# Design review: a minibinder for a Tumebacillus BsuPI domain protein

A phenylalanine, set on a β-strand between a lysine and another phenylalanine, marks the site considered here on the intracellular proteinase inhibitor BsuPI domain-containing protein from Tumebacillus.

Target sequence: MLIVRTDKPVYHRDEIVRIQLSWTNDSEVPQEVTFASAQRFDVAVERVGQVVWQWSAGKFFAQVLSTLVIQPGDSRVFKVEWDQRGFDHQLVPLGSYAIRAWIKGTSDRGGTKIELL

Starting minibinder, 66 residues: DPIIRALLKVLPTLYRSGNPRYIAVGDDAYKKIRENINSGDSRKLYLDVKRILSSHGGELMYDPDQ

Folding the sequences together gives this model.
Amino acid sequence: MLIVRTDKPVYHRDEIVRIQLSWTNDSEVPQEVTFASAQRFDVAVERVGQVVWQWSAGKFFAQVLSTLVIQPGDSRVFKVEWDQRGFDHQLVPLGSYAIRAWIKGTSDRGGTKIELL
Amino acid sequence: DPIIRALLKVLPTLYRSGNPRYIAVGDDAYKKIRENINSGDSRKLYLDVKRILSSHGGELMYDPDQ
């Protein structure tokens, strides 16, 4: 189960959006996940169904297999910051944004919504 | 050399980006590895690659001090 939370639901222009991903093994058995690279997760910010920013853009990960094991009831936490700038490094328009996150190589997805005022 | 090995696993992703600036960083890094593999300063090469990528908005997701 992947839960996405932000430090607040509404931001003024130029504030840092702090995003936390909590990936929990809510089953009764250990979950072992093998990743195709060093990348564990990704985050995308969307406006009107269009991705305006993605965390992994411009990041270069070692192309090696890596493995993570999560025991029953345990969680992994990932912290991401977004400065309200899109792929062109310009501030995005004010309004409503969807934040989507996923664990690479799995079906685990999560999301939340924020407002930029 | 663990730094050189890590670099060699990351550099191919620079070519797959399709971005001329990142590709140029990769080409320069491979050349320096080839010229200095037995006598080079791998830490200096790592820091140079990291610095140049950062100047183009890129980030090398490897830290030899962790």

All structures and effects on binding described here are computed, and none is measured. Each candidate is compared with the baseline, the best design up to that point.

Candidate 1. G57→S adds a small polar side chain to a loop of the starting binder, which has no reliable placement on the target. The replacement is predicted to impair binding. The candidate cannot be placed either, so contacts offer no explanation.

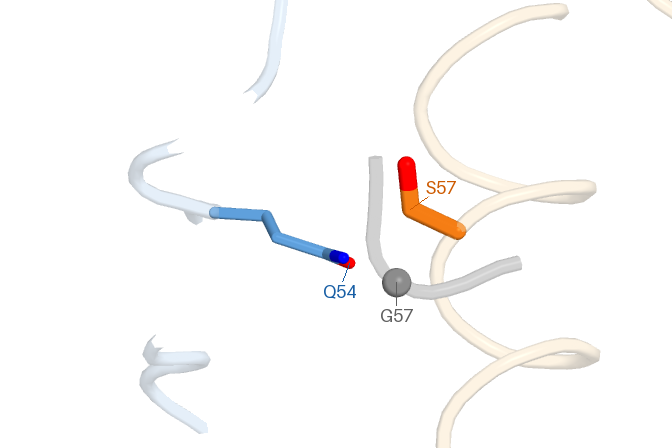
Binder G57→S near target Q54, with the old binder overlaid on the new pose, the old side chain in gray, the new one in orange and the target residue in blue. Throughout, dashed lines are the polar contacts of just the one model drawn; some don't hold up in repeat predictions, and the text doesn't count them.

Candidate 2. G58→K puts a long, positive side chain at the next binder loop position, also without assignable contacts. This candidate is predicted to bind more weakly, and its docking remains uncertain. The loop may need backbone angles that glycine adopts easily.

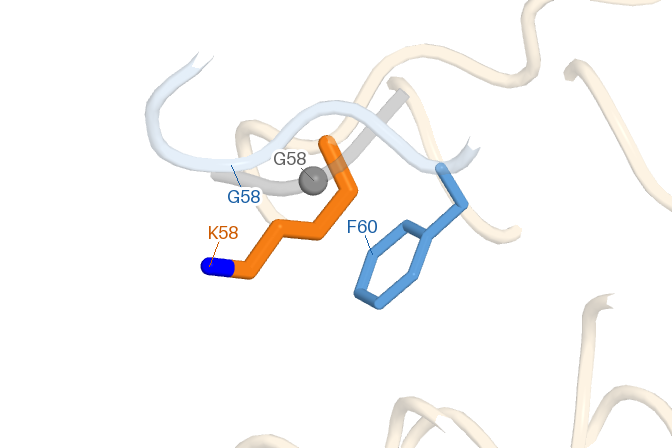
Binder G58→K, with target G58 and F60.

Candidate 3. T13→Q lengthens a polar residue in the binder's first helix, where the threonine's partners are unknown. The modelled interface improves, and this becomes the baseline. The binder now has a defined position, with Q13 lying against target F60 and Q63 and hydrogen bonding to Q63 and the backbone of target F61. Glutamine probably reaches polar groups that threonine cannot.

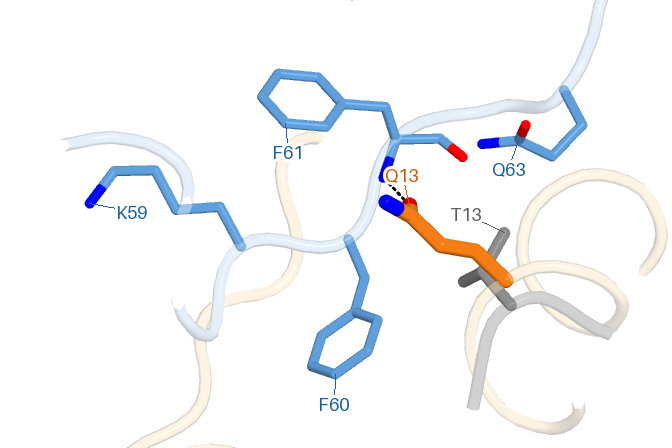
Binder T13→Q, with target K59, F60, F61 and Q63.

Candidate 4. K9→Q removes the charge from a first-helix residue that rests against target A62 and V64 and shares a backbone hydrogen bond with target Q63. The replacement is predicted to be damaging. The complex is no longer modelled reliably, perhaps because glutamine reproduces lysine's packing poorly and supplies nothing in return.

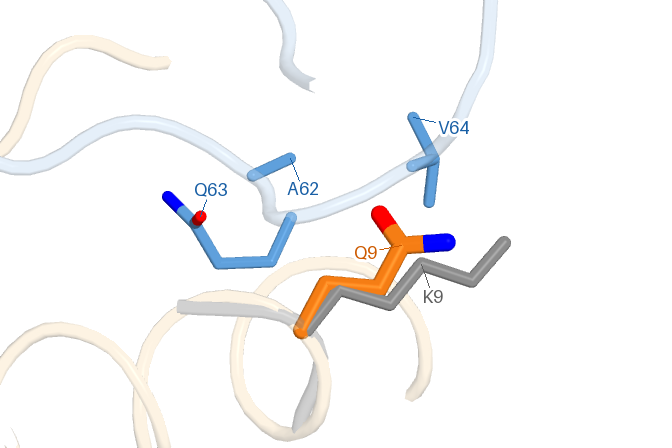
Binder K9→Q overlaid on the earlier pose, with target A62, Q63 and V64.

Candidate 5. S17→F places an aromatic ring on the first helix, where serine only grazes target F60. The modelled interface deteriorates sharply. No dependable arrangement emerges, and a plausible reading is that the space beside target F60 cannot take another ring.

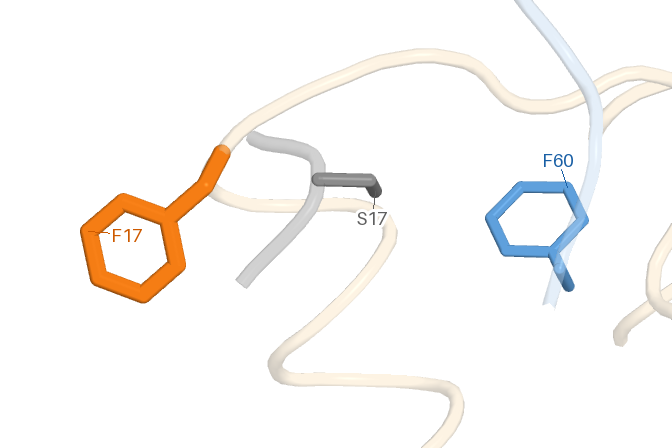
Binder S17→F overlaid on the earlier pose, with target F60.

Candidate 6. L14→F enlarges a first-helix leucine that sits against target F60. The candidate is predicted to bind much more weakly. Its position on the target becomes uncertain. Both side chains are hydrophobic, so the ring's size and rigidity are the likelier problem.

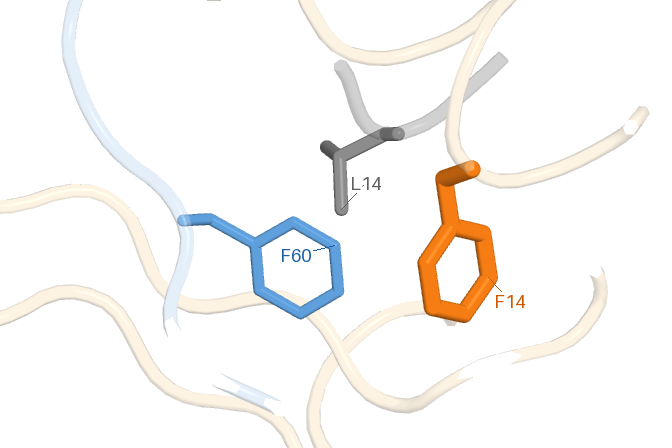
Binder L14→F overlaid on the earlier pose, with target F60.

Candidate 7. L60→F alters the binder's strand, at a leucine in marginal contact with target F60. This is predicted to impair binding severely, and the new contacts cannot be trusted. The ring may disturb how the strand fits against the rest of the binder or the target.

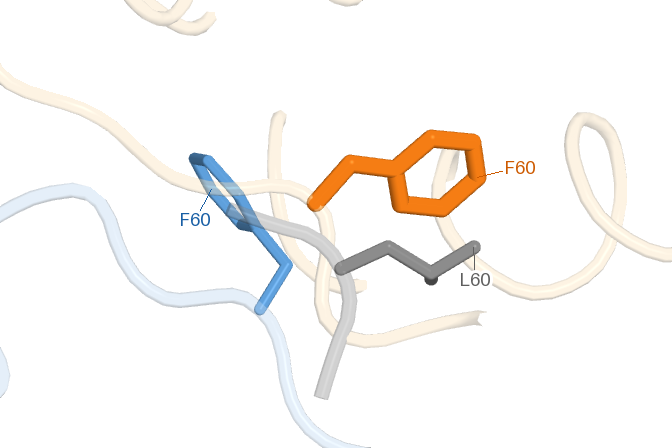
Binder L60→F, with target F60.

Candidate 8. Q13→Y exchanges the binder glutamine that touches target F60 and hydrogen bonds to target Q63 and the F61 backbone. The replacement is predicted to be highly damaging. The defined docking disappears, possibly because a stiff, bulky tyrosine cannot put its hydroxyl where the flexible glutamine puts its amide.

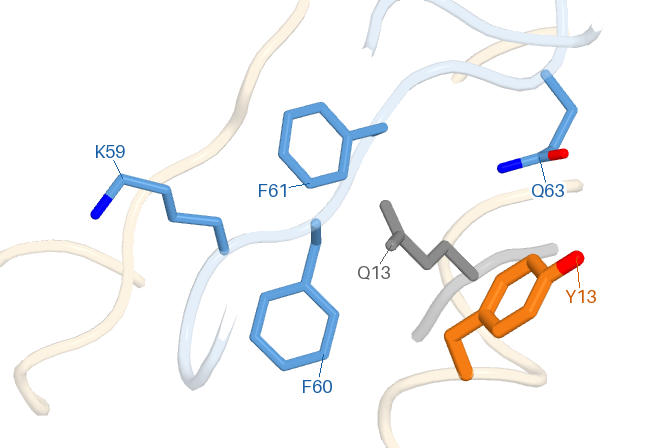
Binder Q13→Y, with target K59, F60, F61 and Q63.

Candidate 9. K9→S shortens the binder lysine that lies along target A62 and V64 and bonds through its backbone to target Q63. The modelled interface improves greatly, and S9 joins Q13 in the baseline. S9 contacts target Q63 and hydrogen bonds to its backbone. Binder M61 gains a backbone hydrogen bond with target A62, and binder Y62 settles against that alanine. Meanwhile, binder Q13 and R16 lose their hydrogen bonds to target Q63, and Q13 stops touching it. The small serine seems to let the partners settle into longer strand pairing, which outweighs those losses.

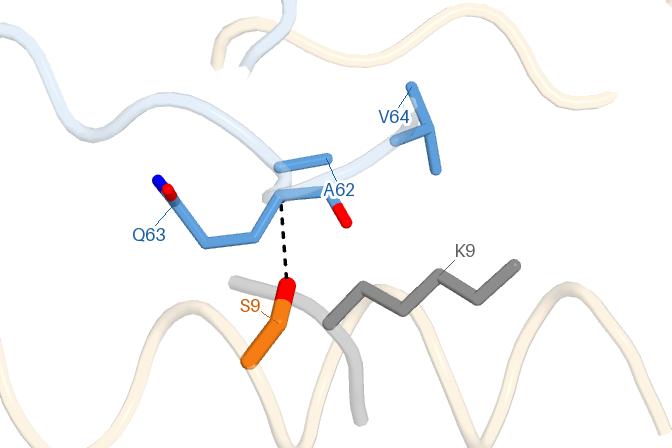
Binder K9→S, with target A62, Q63 and V64.

Candidate 10. M61→E introduces a negative charge on the binder's strand, where methionine contacts target W55, K59, F60 and F61 and pairs with the backbone of F60 and A62. Weaker binding is predicted. Glutamate keeps the pairing and forms a salt bridge with target K59, but no longer packs against target W55 or F60. Binder Y62 gains contact with target V64, while binder E59 loses its packing against target K59. The new charge pair apparently cannot repay the lost hydrophobic contact.

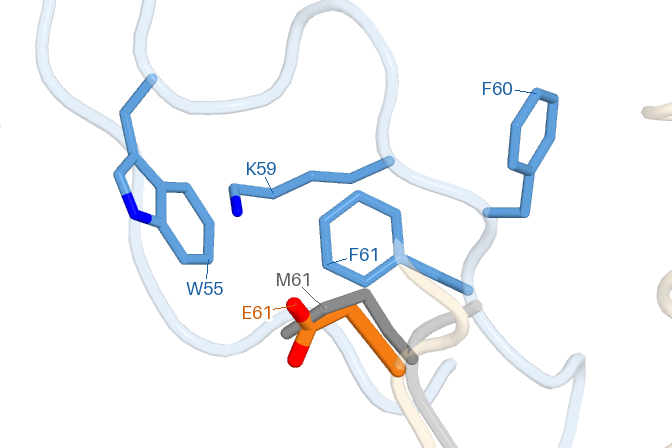
Binder M61→E, with target W55, K59, F60 and F61.

Candidate 11. Q13→V puts a short, nonpolar side chain in place of the binder glutamine, which now touches target F60 and bonds to the F61 backbone. The modelled interface deteriorates. Valine contacts target F60 and Q63, but the hydrogen bond is gone and binder V10 parts from F60. Together with threonine and tyrosine, this suggests that the position needs glutamine's particular reach and amide group.

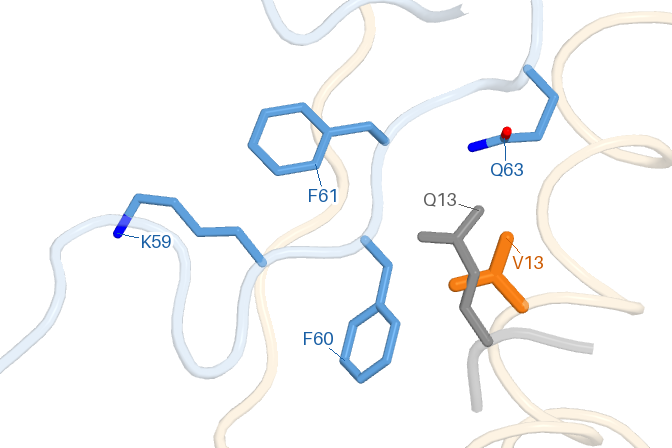
Binder Q13→V, with target K59, F60, F61 and Q63.

Candidate 12. E59→N neutralizes a binder strand residue that pairs with the backbone of target G58 and F60 and lies against target K59 in a salt bridge. The replacement is predicted to impair binding. Asparagine preserves the pairing and packing but not the salt bridge. Binder V10 also leaves target F60, while binder Y62 meets target V64. The missing charge attraction is the likeliest cause.

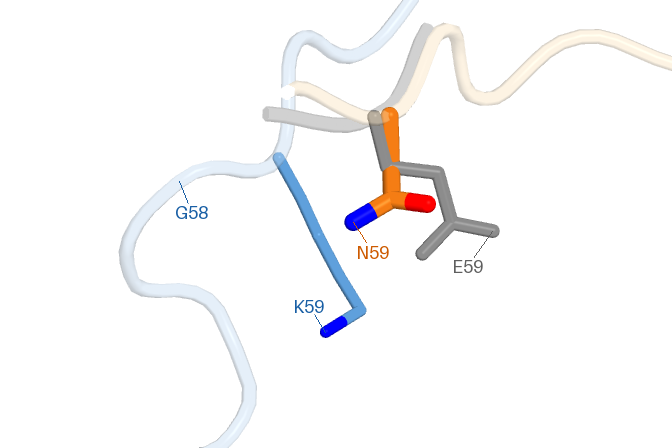
Binder E59→N, with target G58 and K59.

Candidate 13. V25→A trims a residue in the binder's second helix that has no lasting contact with the target. The candidate is predicted to bind more tightly, and A25 is carried forward. Alanine also stays off the target, but nearby binder Y22 now reaches target G58. The effect is presumably indirect, arising from easier helix packing or alanine's greater preference for helices.

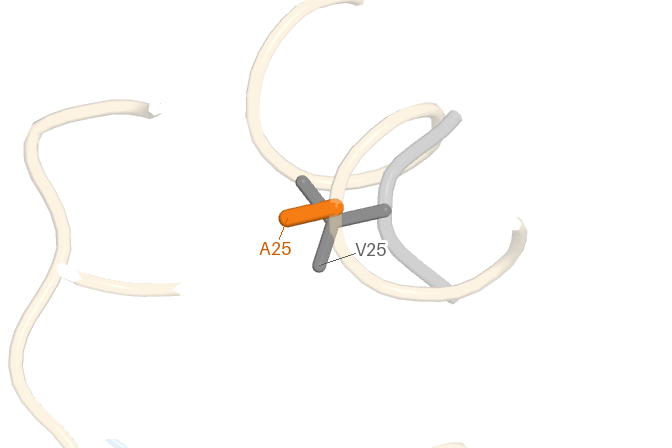
Binder V25→A, with no target residue near enough to show.

Candidate 14. M61→Y brings an aromatic ring to the binder position that spans target W55, K59, F60 and F61. This is predicted to be damaging. Tyrosine retains the backbone pairing and most of the packing, but loses the packing against target F60, as glutamate does. Flexible methionine probably follows this uneven surface better than a flat ring.

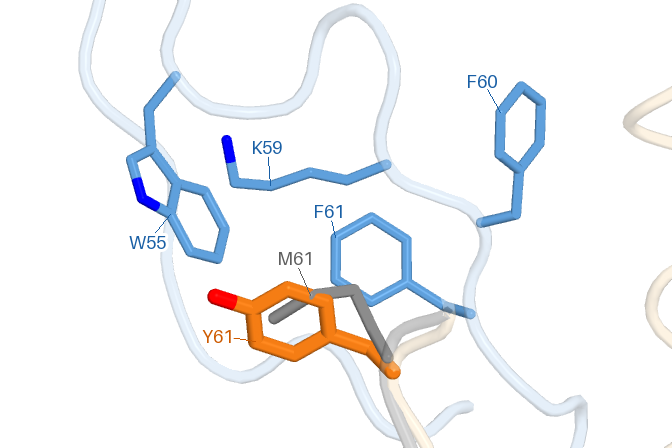
Binder M61→Y, with target W55, K59, F60 and F61.

Candidate 15. A29→V adds bulk at another second-helix position without persistent target contact. The replacement is predicted to be tolerated, with essentially no change, and the baseline keeps alanine. Valine makes no stable target contact either. Binder V10 loses touch with target A62, and binder L53 with target F60, so not every lost contact appears to carry a cost.

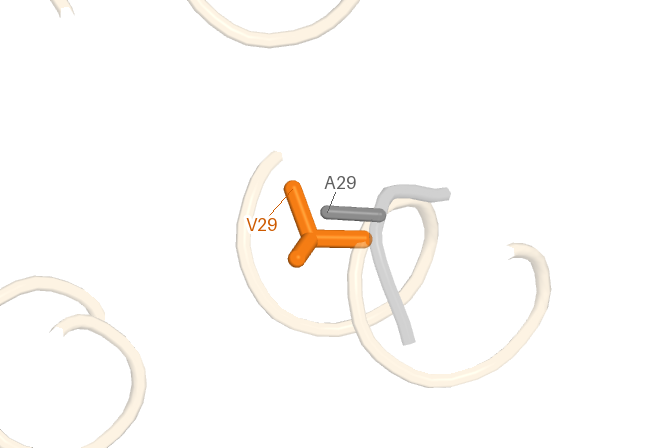
Binder A29→V, with no target residue near enough to show.

Candidate 16. L14→Y sets a hydroxyl-bearing ring where the binder leucine meets target F60. The modelled interface deteriorates markedly. Tyrosine still touches F60, but binder Y22 separates from target G58, and binder L53 from target F60. As with phenylalanine here, the ring probably crowds a space that suits leucine.

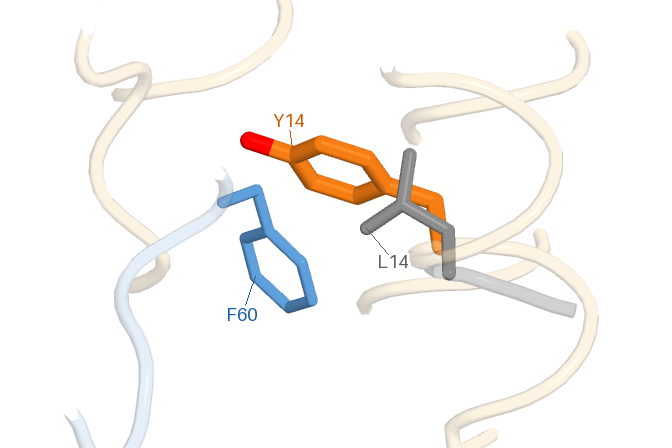
Binder L14→Y, with target F60.

The best design overall is candidate 13, which carries K9→S/T13→Q/V25→A. Its interface is modelled with confidence, and it is predicted to bind far more tightly than the start.

Final sequence: DPIIRALLSVLPQLYRSGNPRYIAAGDDAYKKIRENINSGDSRKLYLDVKRILSSHGGELMYDPDQ

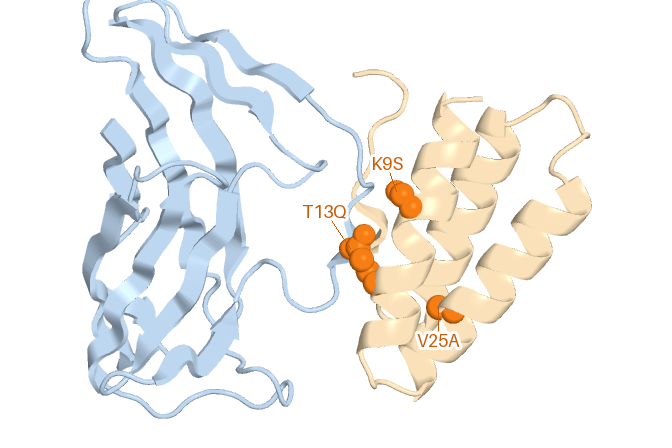
The whole final complex, with the target in pale blue, the binder in pale orange and the side chains that differ from the start as orange spheres.

The predictions favor a binder that pairs a strand with the target backbone at G58, F60 and A62 and surrounds target F60 with side chains. On that strand, binder position 59 does best with an acidic residue facing target K59, and position 61 with a flexible hydrophobic one, methionine, spanning target W55, K59, F60 and F61. Binder V10, L14, Y22 and L53 pack around target F60, although only L14 among them is tested directly.

On the binder's helices, the predictions favor glutamine at 13 to reach the target F61 backbone, a small serine at 9 beside target Q63, leucine at 14, and alanine at 25, off the interface. They argue against replacing the binder's loop glycines 57 and 58, removing the charge at 59, or trading the packing at 61 for a salt bridge. Above all, they disfavor aromatic rings at binder positions 13, 14, 17 and 60, around target F60.